The target is a DUF3127 domain-containing protein.

Target sequence: MDNEIKIKGTVAVLCPLRQGRSKSTGALWQSQVFVLDTGGRFPCKVPIKLFGEAVEKFPLRLGQEVTAYIDLDGREYNGVWYSEIKAWKIEYSTGAAQA

Starting nanobody, numbered sequentially along its chain: QVQLQESGGGLVQAGGSLRLSCAASGRTIYISIIGWFRQAPGKEREFVATVSWLGGETVYADFVKGRFTLSRDNAKNMVYLQMNSLKPEDTAVYYCGALRYTDNDDIPPEFEYWGQGTQVTVSS

The two are predicted to dock like this:
């Protein structure tokens, strides 16, 4: 059941890093959201999350063209369902990670 | 998404040692915080030791008092808990747990990825 999903686009927004500590354990967590603009005939702006180690492994810059490999997920909270798009791999069109 | 599997539990006499292992598989890149919790019969699951995947910072519950050491092998996606100077009150099912984070300010991050648990029994 490997359903590999990927989205190619240009980084249109790079949101600030989020950090915090678990209230139960005090351990550090982090995440970062970026928005890909898919372009083409029917463009979309797709917010995608880097979570945990991925934040360090996949540096991004505005205007950079990438292919994001994603998981689609969701979470219910207080009767409301929220969508979540997480990237587990980024391929850079230029072949270089940003500094 | 993330699967966790514990091993290394068993029966040991007080003062003895055990080493627990947790193998992570699937989308392990999502792991930000991972570690060990325990649950004795009739009690709630309690924090033992966790590590942030970033920087390797470890946090221990107060009752550990230097007796347990958490370590990780990121190349193998393994987390270990070395338990020394074991006491009968350490008897519990030990769970590997990892934090599930959501990017929604209204939804607090919670430990939601769990292994099956491994029994540790410390006899007097």
């Amino acid at each position: 059941m490997d359903n590999e999903i990927k989205i190619k686009g240009t980084v249109a927004v790079l949101c600030p890093l989020r950090q915090g500590r678990s209230k139960s354990t005090g351990a550090l967590w982090q995440s970062q959201v970026f928005v890909l603009d898919t372009g083409g005939r029917f463009p979309c702006k797709v917010p995608i999350k880097l979570f945990g180690e991925a934040v360090e492994k996949f540096p991004l810059r505005l205007g950079q063209e990438v292919t994001a490999y994603i998981d689609l997920d969701g979470r219910e909270y207080n009767g409301v369902w929220y969508s979540e798009i997480k990237a587990w791999k980024i391929e850079y069109s230029t072949g270089a990670a940003q500094a | 998404q993330v699967q966790l599997q514990e091993s290394g539990g068993g029966l040991v006499q007080a003062g003895g040692s055990l080493r627990l292992s947790c193998a992570a598989s699937g989308r392990t890149i999502y792991i930000s915080i991972i570690g060990w919790f325990r649950q004795a019969p009739g009690k709630e699951r309690e924090f033992v030791a966790t590590v942030s995947w970033l920087g390797g910072e470890t946090v221990y519950a107060d009752f550990v008092k230097g007796r347990f050491t958490l370590s990780r092998d990121n190349a193998k996606n393994m987390v270990y808990l070395q338990m020394n100077s074991l006491k009968p009150e350490d008897t519990a099912v030990y769970y590997c747990g990892a934090l599930r984070y959501t990017d929604n300010d209204d939804i607090p991050p919670e430990f939601e990825y769990w292994g099956q648990g491994t029994q540790v029994t410390v006899s007097s």

However plausible they seem, the structures and binding effects described here are computed predictions, not measurements.

Round 1 puts asparagine in place of Thr102 in the binder's CDR3, and is predicted to improve binding. Threonine rests against the target's Arg75, whereas asparagine only grazes target Trp29 and Phe51. Elsewhere, binder Leu54 gains contact with target Leu28 and Trp29, while binder Ile29 leaves target Glu53 and binder Asp106 and Ile107 let go of target Tyr77. The benefit may come from this wider resettling, since asparagine's own contacts do not explain it. This design becomes the reference, the best so far, on which the next edit is made and against which it is judged.

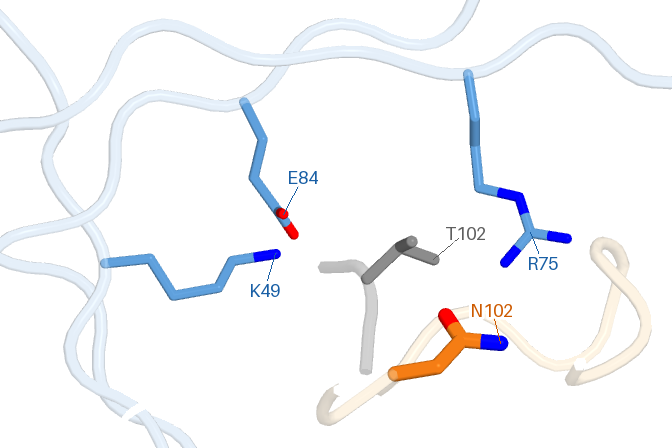
Asparagine (orange) in place of binder Thr102 (gray), with target Lys49, Arg75 and Glu84 in blue. Only one of the repeated predictions is pictured each time, with dashes for its possible hydrogen bonds; the text counts only contacts that most of the models share.

Round 2 combines serine in place of Arg27 in CDR1 with glycine in place of Ile107 in CDR3. The pair is predicted to impair binding severely. In the reference, Arg27 forms a salt bridge with target Asp71 and lies against target Trp88, while Ile107 meets target Arg75 and Tyr82. The variant cannot be placed reliably on the target. Stripping two loops of large side chains probably removes support, but the blame cannot be divided. Neither edit is kept.

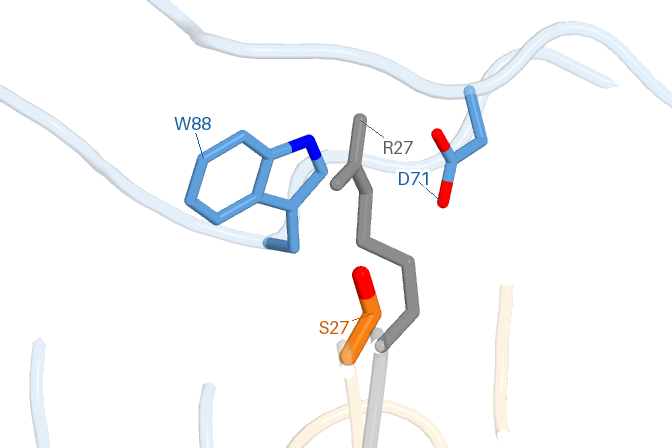
Serine in place of binder Arg27, with target Asp71 and Trp88.

In round 3, tyrosine in place of Arg27 is predicted to impair binding, so the arginine stays. No dependable bound structure emerges. Tyrosine could in principle lie against the target's Trp88, but it has no positive charge to offer target Asp71, which suggests that bulk alone is not enough here.

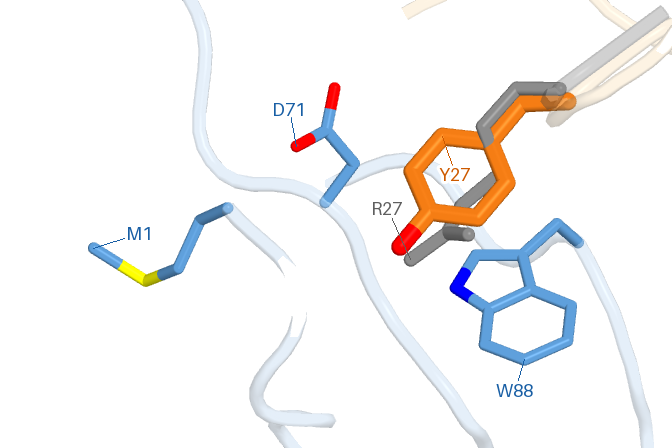
Tyrosine in place of binder Arg27, with target Met1, Asp71 and Trp88.

Round 4 tries phenylalanine in place of Tyr30 in CDR1, and predicted binding improves. Tyrosine sits against the target's Asp71, Lys86 and Trp88, hydrogen bonding to Asp71 and the backbone of Lys86. Phenylalanine gives up those bonds, keeps the packing and also reaches target Ala87. A hydroxyl must shed water to enter an interface, and its new hydrogen bonds do not always repay that cost, so the ring may be what this site values. The edit joins the reference.

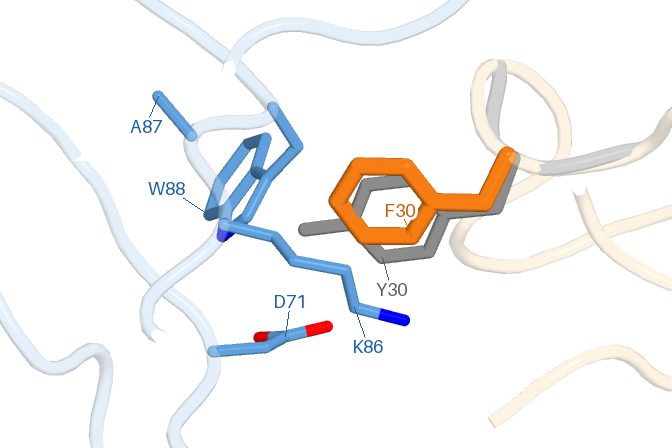
Phenylalanine in place of binder Tyr30, with target Asp71, Lys86, Ala87 and Trp88.

With isoleucine in place of Leu99 in CDR3, round 5 leaves predicted binding essentially unchanged. Leucine has no consistent partner on the target, and isoleucine merely brushes target Thr25, while binder Ser52 picks up contact with target Ala27. Moving a hydrophobic branch at the margin of the interface seems to matter little, and the reference keeps leucine.

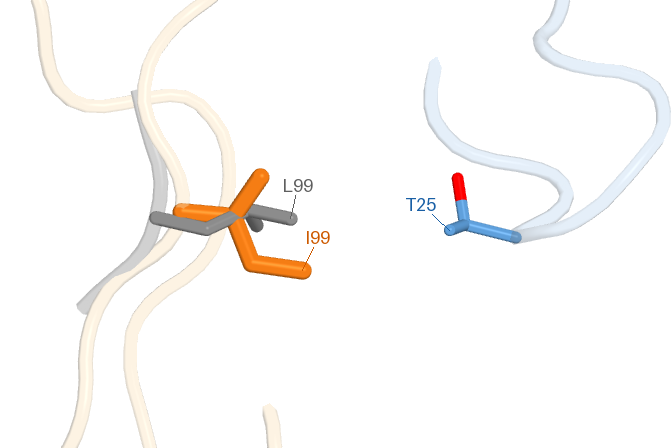
Isoleucine in place of binder Leu99, with target Thr25.

Round 6 edits neighbours in CDR3, with phenylalanine in place of Tyr101 and tyrosine in place of Asn102. Together they are predicted to impair binding greatly. Tyr101 nestles against the target's Trp29, Phe51 and Gly52, and its backbone hydrogen bonds to target Arg75; Asn102 only skims this area. The variant has no trustworthy placement. A second ring could crowd the loop, or the lost hydroxyl could matter, but these possibilities are not separated. Both edits are dropped.

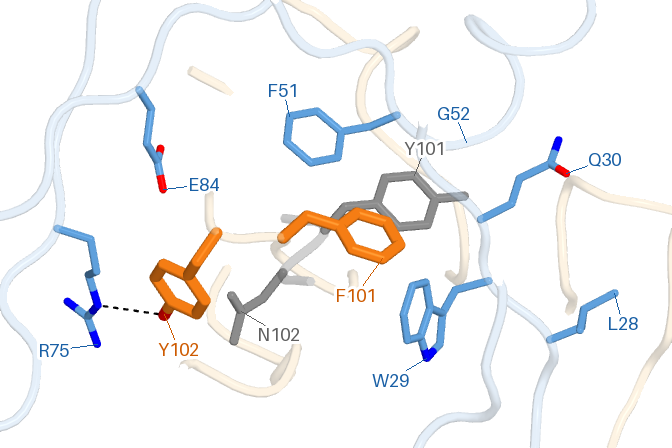
Phenylalanine and tyrosine in place of binder Tyr101 and Asn102, with target residues including Trp29, Phe51, Gly52 and Arg75.

Alanine in place of Glu57, the CDR2 edit of round 7, makes no appreciable difference to predicted binding. Glutamate forms a salt bridge with the target's Arg21, and alanine makes no lasting contact at all. This bridge appears dispensable, perhaps because water satisfies the two charges nearly as well as they satisfy each other. The reference retains Glu57.

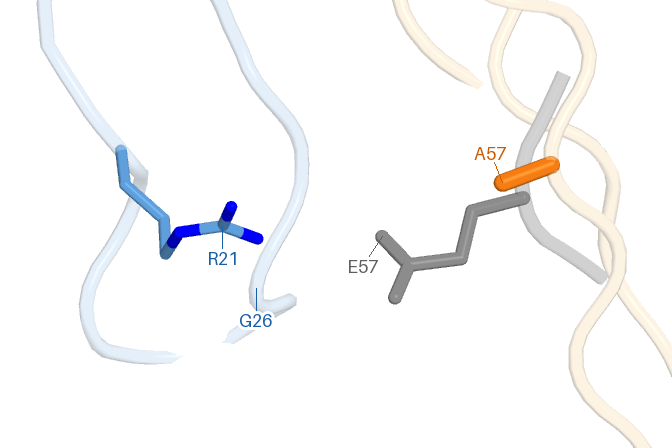
Alanine in place of binder Glu57, with target Arg21 and Gly26.

Round 8 introduces glutamate in place of Arg27 and aspartate in place of Arg100, and is predicted to impair binding sharply. In the reference, Arg27 pairs with target Asp71, while Arg100 in CDR3 pairs with target Asp73 and hydrogen bonds to the backbone of target Gly74. Arg100 also lies near the target's positive Arg75 and Lys86, so an acid might look attractive there. Yet each reversal would set a negative charge beside a target aspartate. Repulsion is a reasonable inference, though there is no reliable structure to show it or to single out either edit. Both arginines stay.

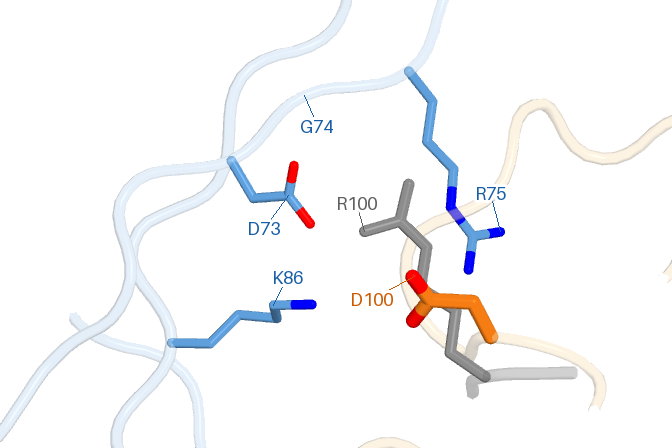
Aspartate in place of binder Arg100, overlaid on the reference pose, with target Asp73, Gly74, Arg75 and Lys86.

In round 9, methionine in place of Ile107 is predicted to impair binding by a wide margin. In the current reference, isoleucine fits against the target's Arg75, Tyr77 and Tyr82; with methionine, the binding geometry is uncertain. Both side chains are hydrophobic, but methionine is longer, unbranched and more flexible, so this patch probably selects for shape as well as greasiness. The edit is discarded.

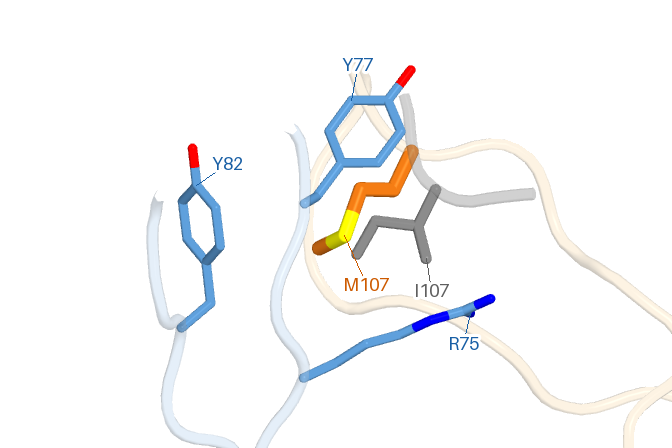
Methionine in place of binder Ile107, with target Arg75, Tyr77 and Tyr82.

Round 10 pairs threonine in place of Ile29 with phenylalanine in place of Ile107, and predicted binding is heavily impaired. Ile29, in CDR1, normally touches the target's Ala54 and Trp88, and threonine would bring a polar group to that nonpolar contact. Phenylalanine may be too bulky for the space beside target Tyr77 and Tyr82. Either or both could be responsible, and no credible bound arrangement is available to decide. The reference stands.

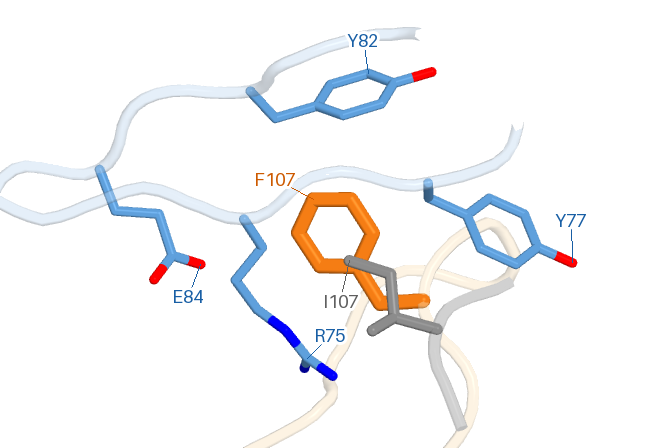
Phenylalanine in place of binder Ile107, with target Arg75, Tyr77, Tyr82 and Glu84.

Round 11 tests threonine in place of Asn104 in CDR3, an edit predicted to impair binding strongly. Asparagine makes only glancing contact with the target's Tyr82, and the variant cannot be positioned with confidence, so contacts do not explain the loss. Asparagine can adopt backbone angles that are difficult for threonine, and it may help shape the loop. It remains in the reference.

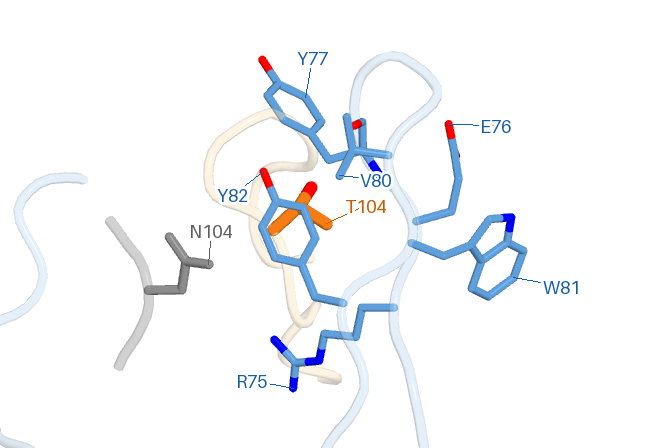
Threonine in place of binder Asn104, overlaid on the reference pose, with target residues including Arg75, Tyr77 and Tyr82.

Round 12 uses valine in place of both Ile33 and Ile34 in CDR1, which is predicted to improve binding. Ile33 presses on the target's Thr25 and Ala27, and the shorter valine touches them only lightly. Position 34 makes no persistent target contact in either form. Meanwhile binder Ser52 gains target Ala27, and binder Pro109 loses target Thr25. Trimming may let the loops settle differently, although neither edit can be credited alone. Both are carried forward.

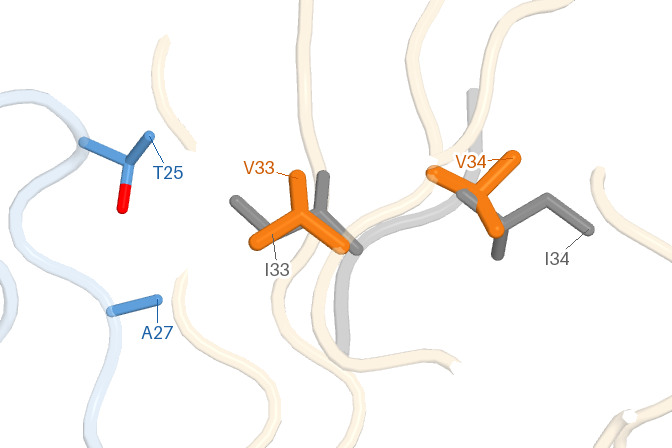
Valines in place of binder Ile33 and Ile34, with target Thr25 and Ala27.

Leucine in place of Ile29 and valine in place of Ile107 make up round 13, and are predicted to impair binding. The partners stay the same: target Ala54 and Trp88 for position 29, and target Arg75, Tyr77 and Tyr82 for position 107. Binder Arg72 even gains a salt bridge to target Glu53. The contacts therefore leave the result unexplained, though a less snug fit at either site is possible. Both isoleucines are retained.

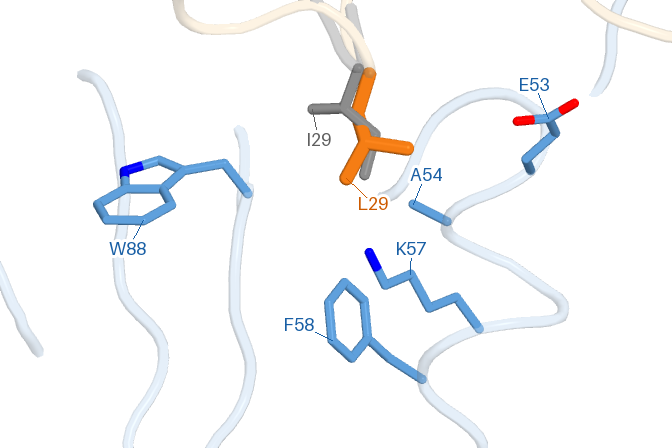
Leucine in place of binder Ile29, with target residues including Glu53, Ala54, Phe58 and Trp88.

Round 14 puts tryptophan in place of Pro108 in CDR3, and the prediction is impaired binding. Proline leans on the target's Tyr77; tryptophan keeps that contact and extends to target Lys23. The added surface may not compensate for losing proline's restraint on the backbone, directly beside binder Ile107. The edit is not adopted.

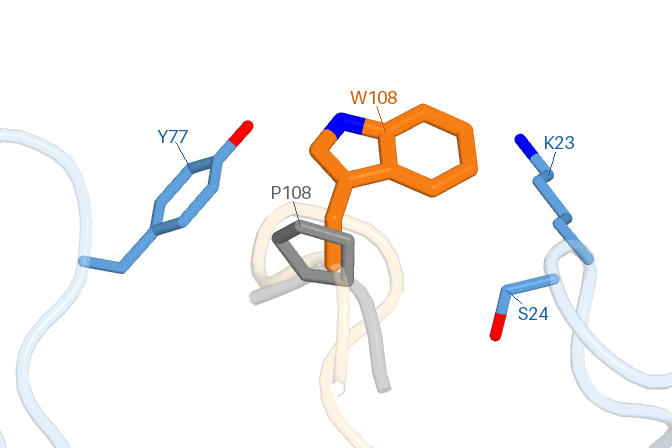
Tryptophan in place of binder Pro108, with target Lys23, Ser24 and Tyr77.

In round 15, aspartate in place of Gly55 in CDR2 accompanies isoleucine in place of Leu99. The combination is predicted to improve binding. Where glycine has no regular partner, aspartate forms a salt bridge with target Arg21 and rests on target Leu28. Position 99 just grazes target Thr25 before and after. Binder Leu54 also gains target Gly52 and Glu53, while binder Pro109 leaves target Ser24 and binder Glu112 loses its bridge to target Arg75. Because Ile99 alone is neutral in round 5, albeit on an earlier reference, aspartate is the likelier contributor. Both edits enter the reference.

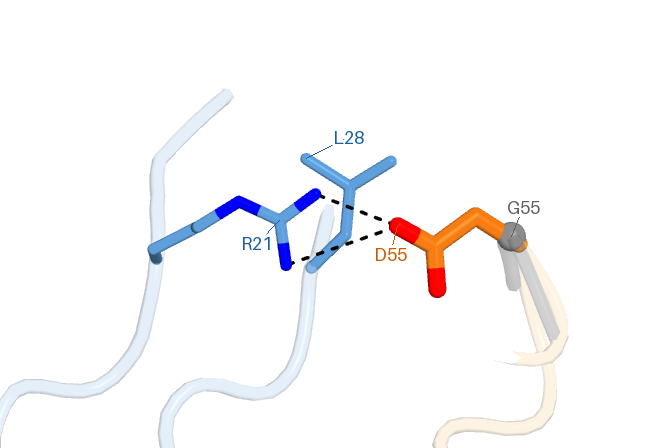
Aspartate in place of binder Gly55, with target Arg21 and Leu28.

Round 16 brings isoleucine in place of Trp53 in CDR2 and glutamate in place of Asp105 in CDR3, and is predicted to improve binding. Tryptophan scarcely reaches the target's Glu53, and isoleucine has no stable contact. At position 105, the longer glutamate turns a faint touch on target Trp29 into real packing. Binder Pro109 regains target Thr25, and binder Glu112 recovers its bridge to target Arg75. Extra reach, removal of an underused ring, or both may help. The two edits are kept.

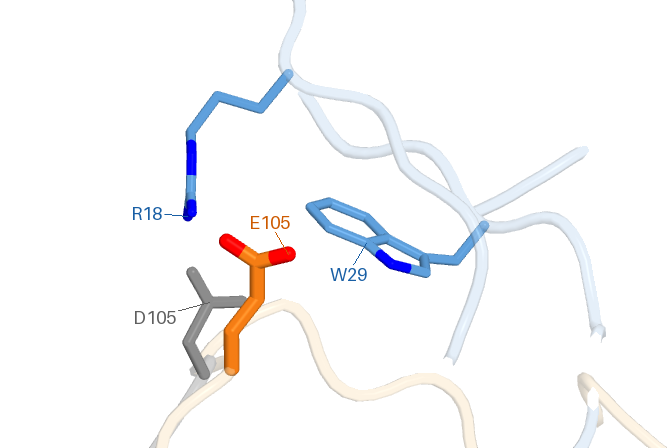
Glutamate in place of binder Asp105, with target Arg18 and Trp29.

The design from round 16 is the best overall, with a confidently modelled interface and far better predicted binding than the start. It carries Phe30, Val33, Val34, Ile53, Asp55, Ile99, Asn102 and Glu105.

Final sequence: QVQLQESGGGLVQAGGSLRLSCAASGRTIFISVVGWFRQAPGKEREFVATVSILDGETVYADFVKGRFTLSRDNAKNMVYLQMNSLKPEDTAVYYCGAIRYNDNEDIPPEFEYWGQGTQVTVSS

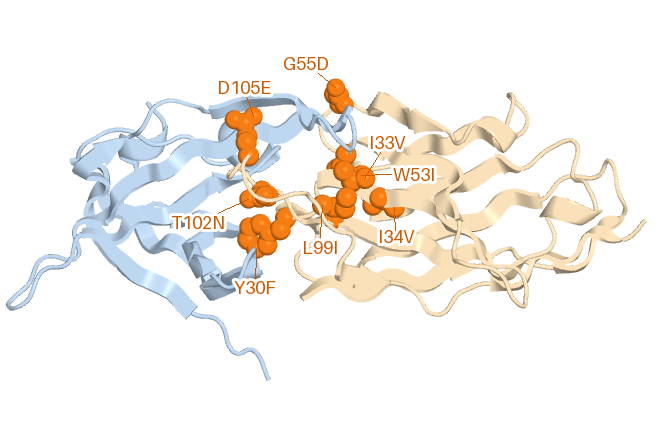
The whole final complex, with the target pale blue, the binder pale orange and side chains that differ from the start as orange spheres.

Against this target, the predictions favor a CDR1 that gathers around target Trp88, with arginine at 27 to pair with target Asp71, isoleucine at 29 and a plain aromatic ring at 30. In CDR2, they favor an acid at 55 facing target Arg21, beside a well-packed Leu54, whereas the acid at 57 appears optional.

In CDR3, the favored design has Arg100 paired with target Asp73, Tyr101 against target Trp29 and Phe51, and Ile107 against target Arg75, Tyr77 and Tyr82. Asparagines at 102 and 104 and proline at 108 are preferred to the alternatives tried, and Glu105 adds packing on target Trp29. Binder Asp103 bridges to target Arg18 and Lys49 in the final model, though no round tests it.

The predictions argue against removing or reversing the positive charges that face the target's aspartates, changing the size or shape of Ile107, and introducing large rings along CDR3, with the caution that several of these lessons rest on paired edits.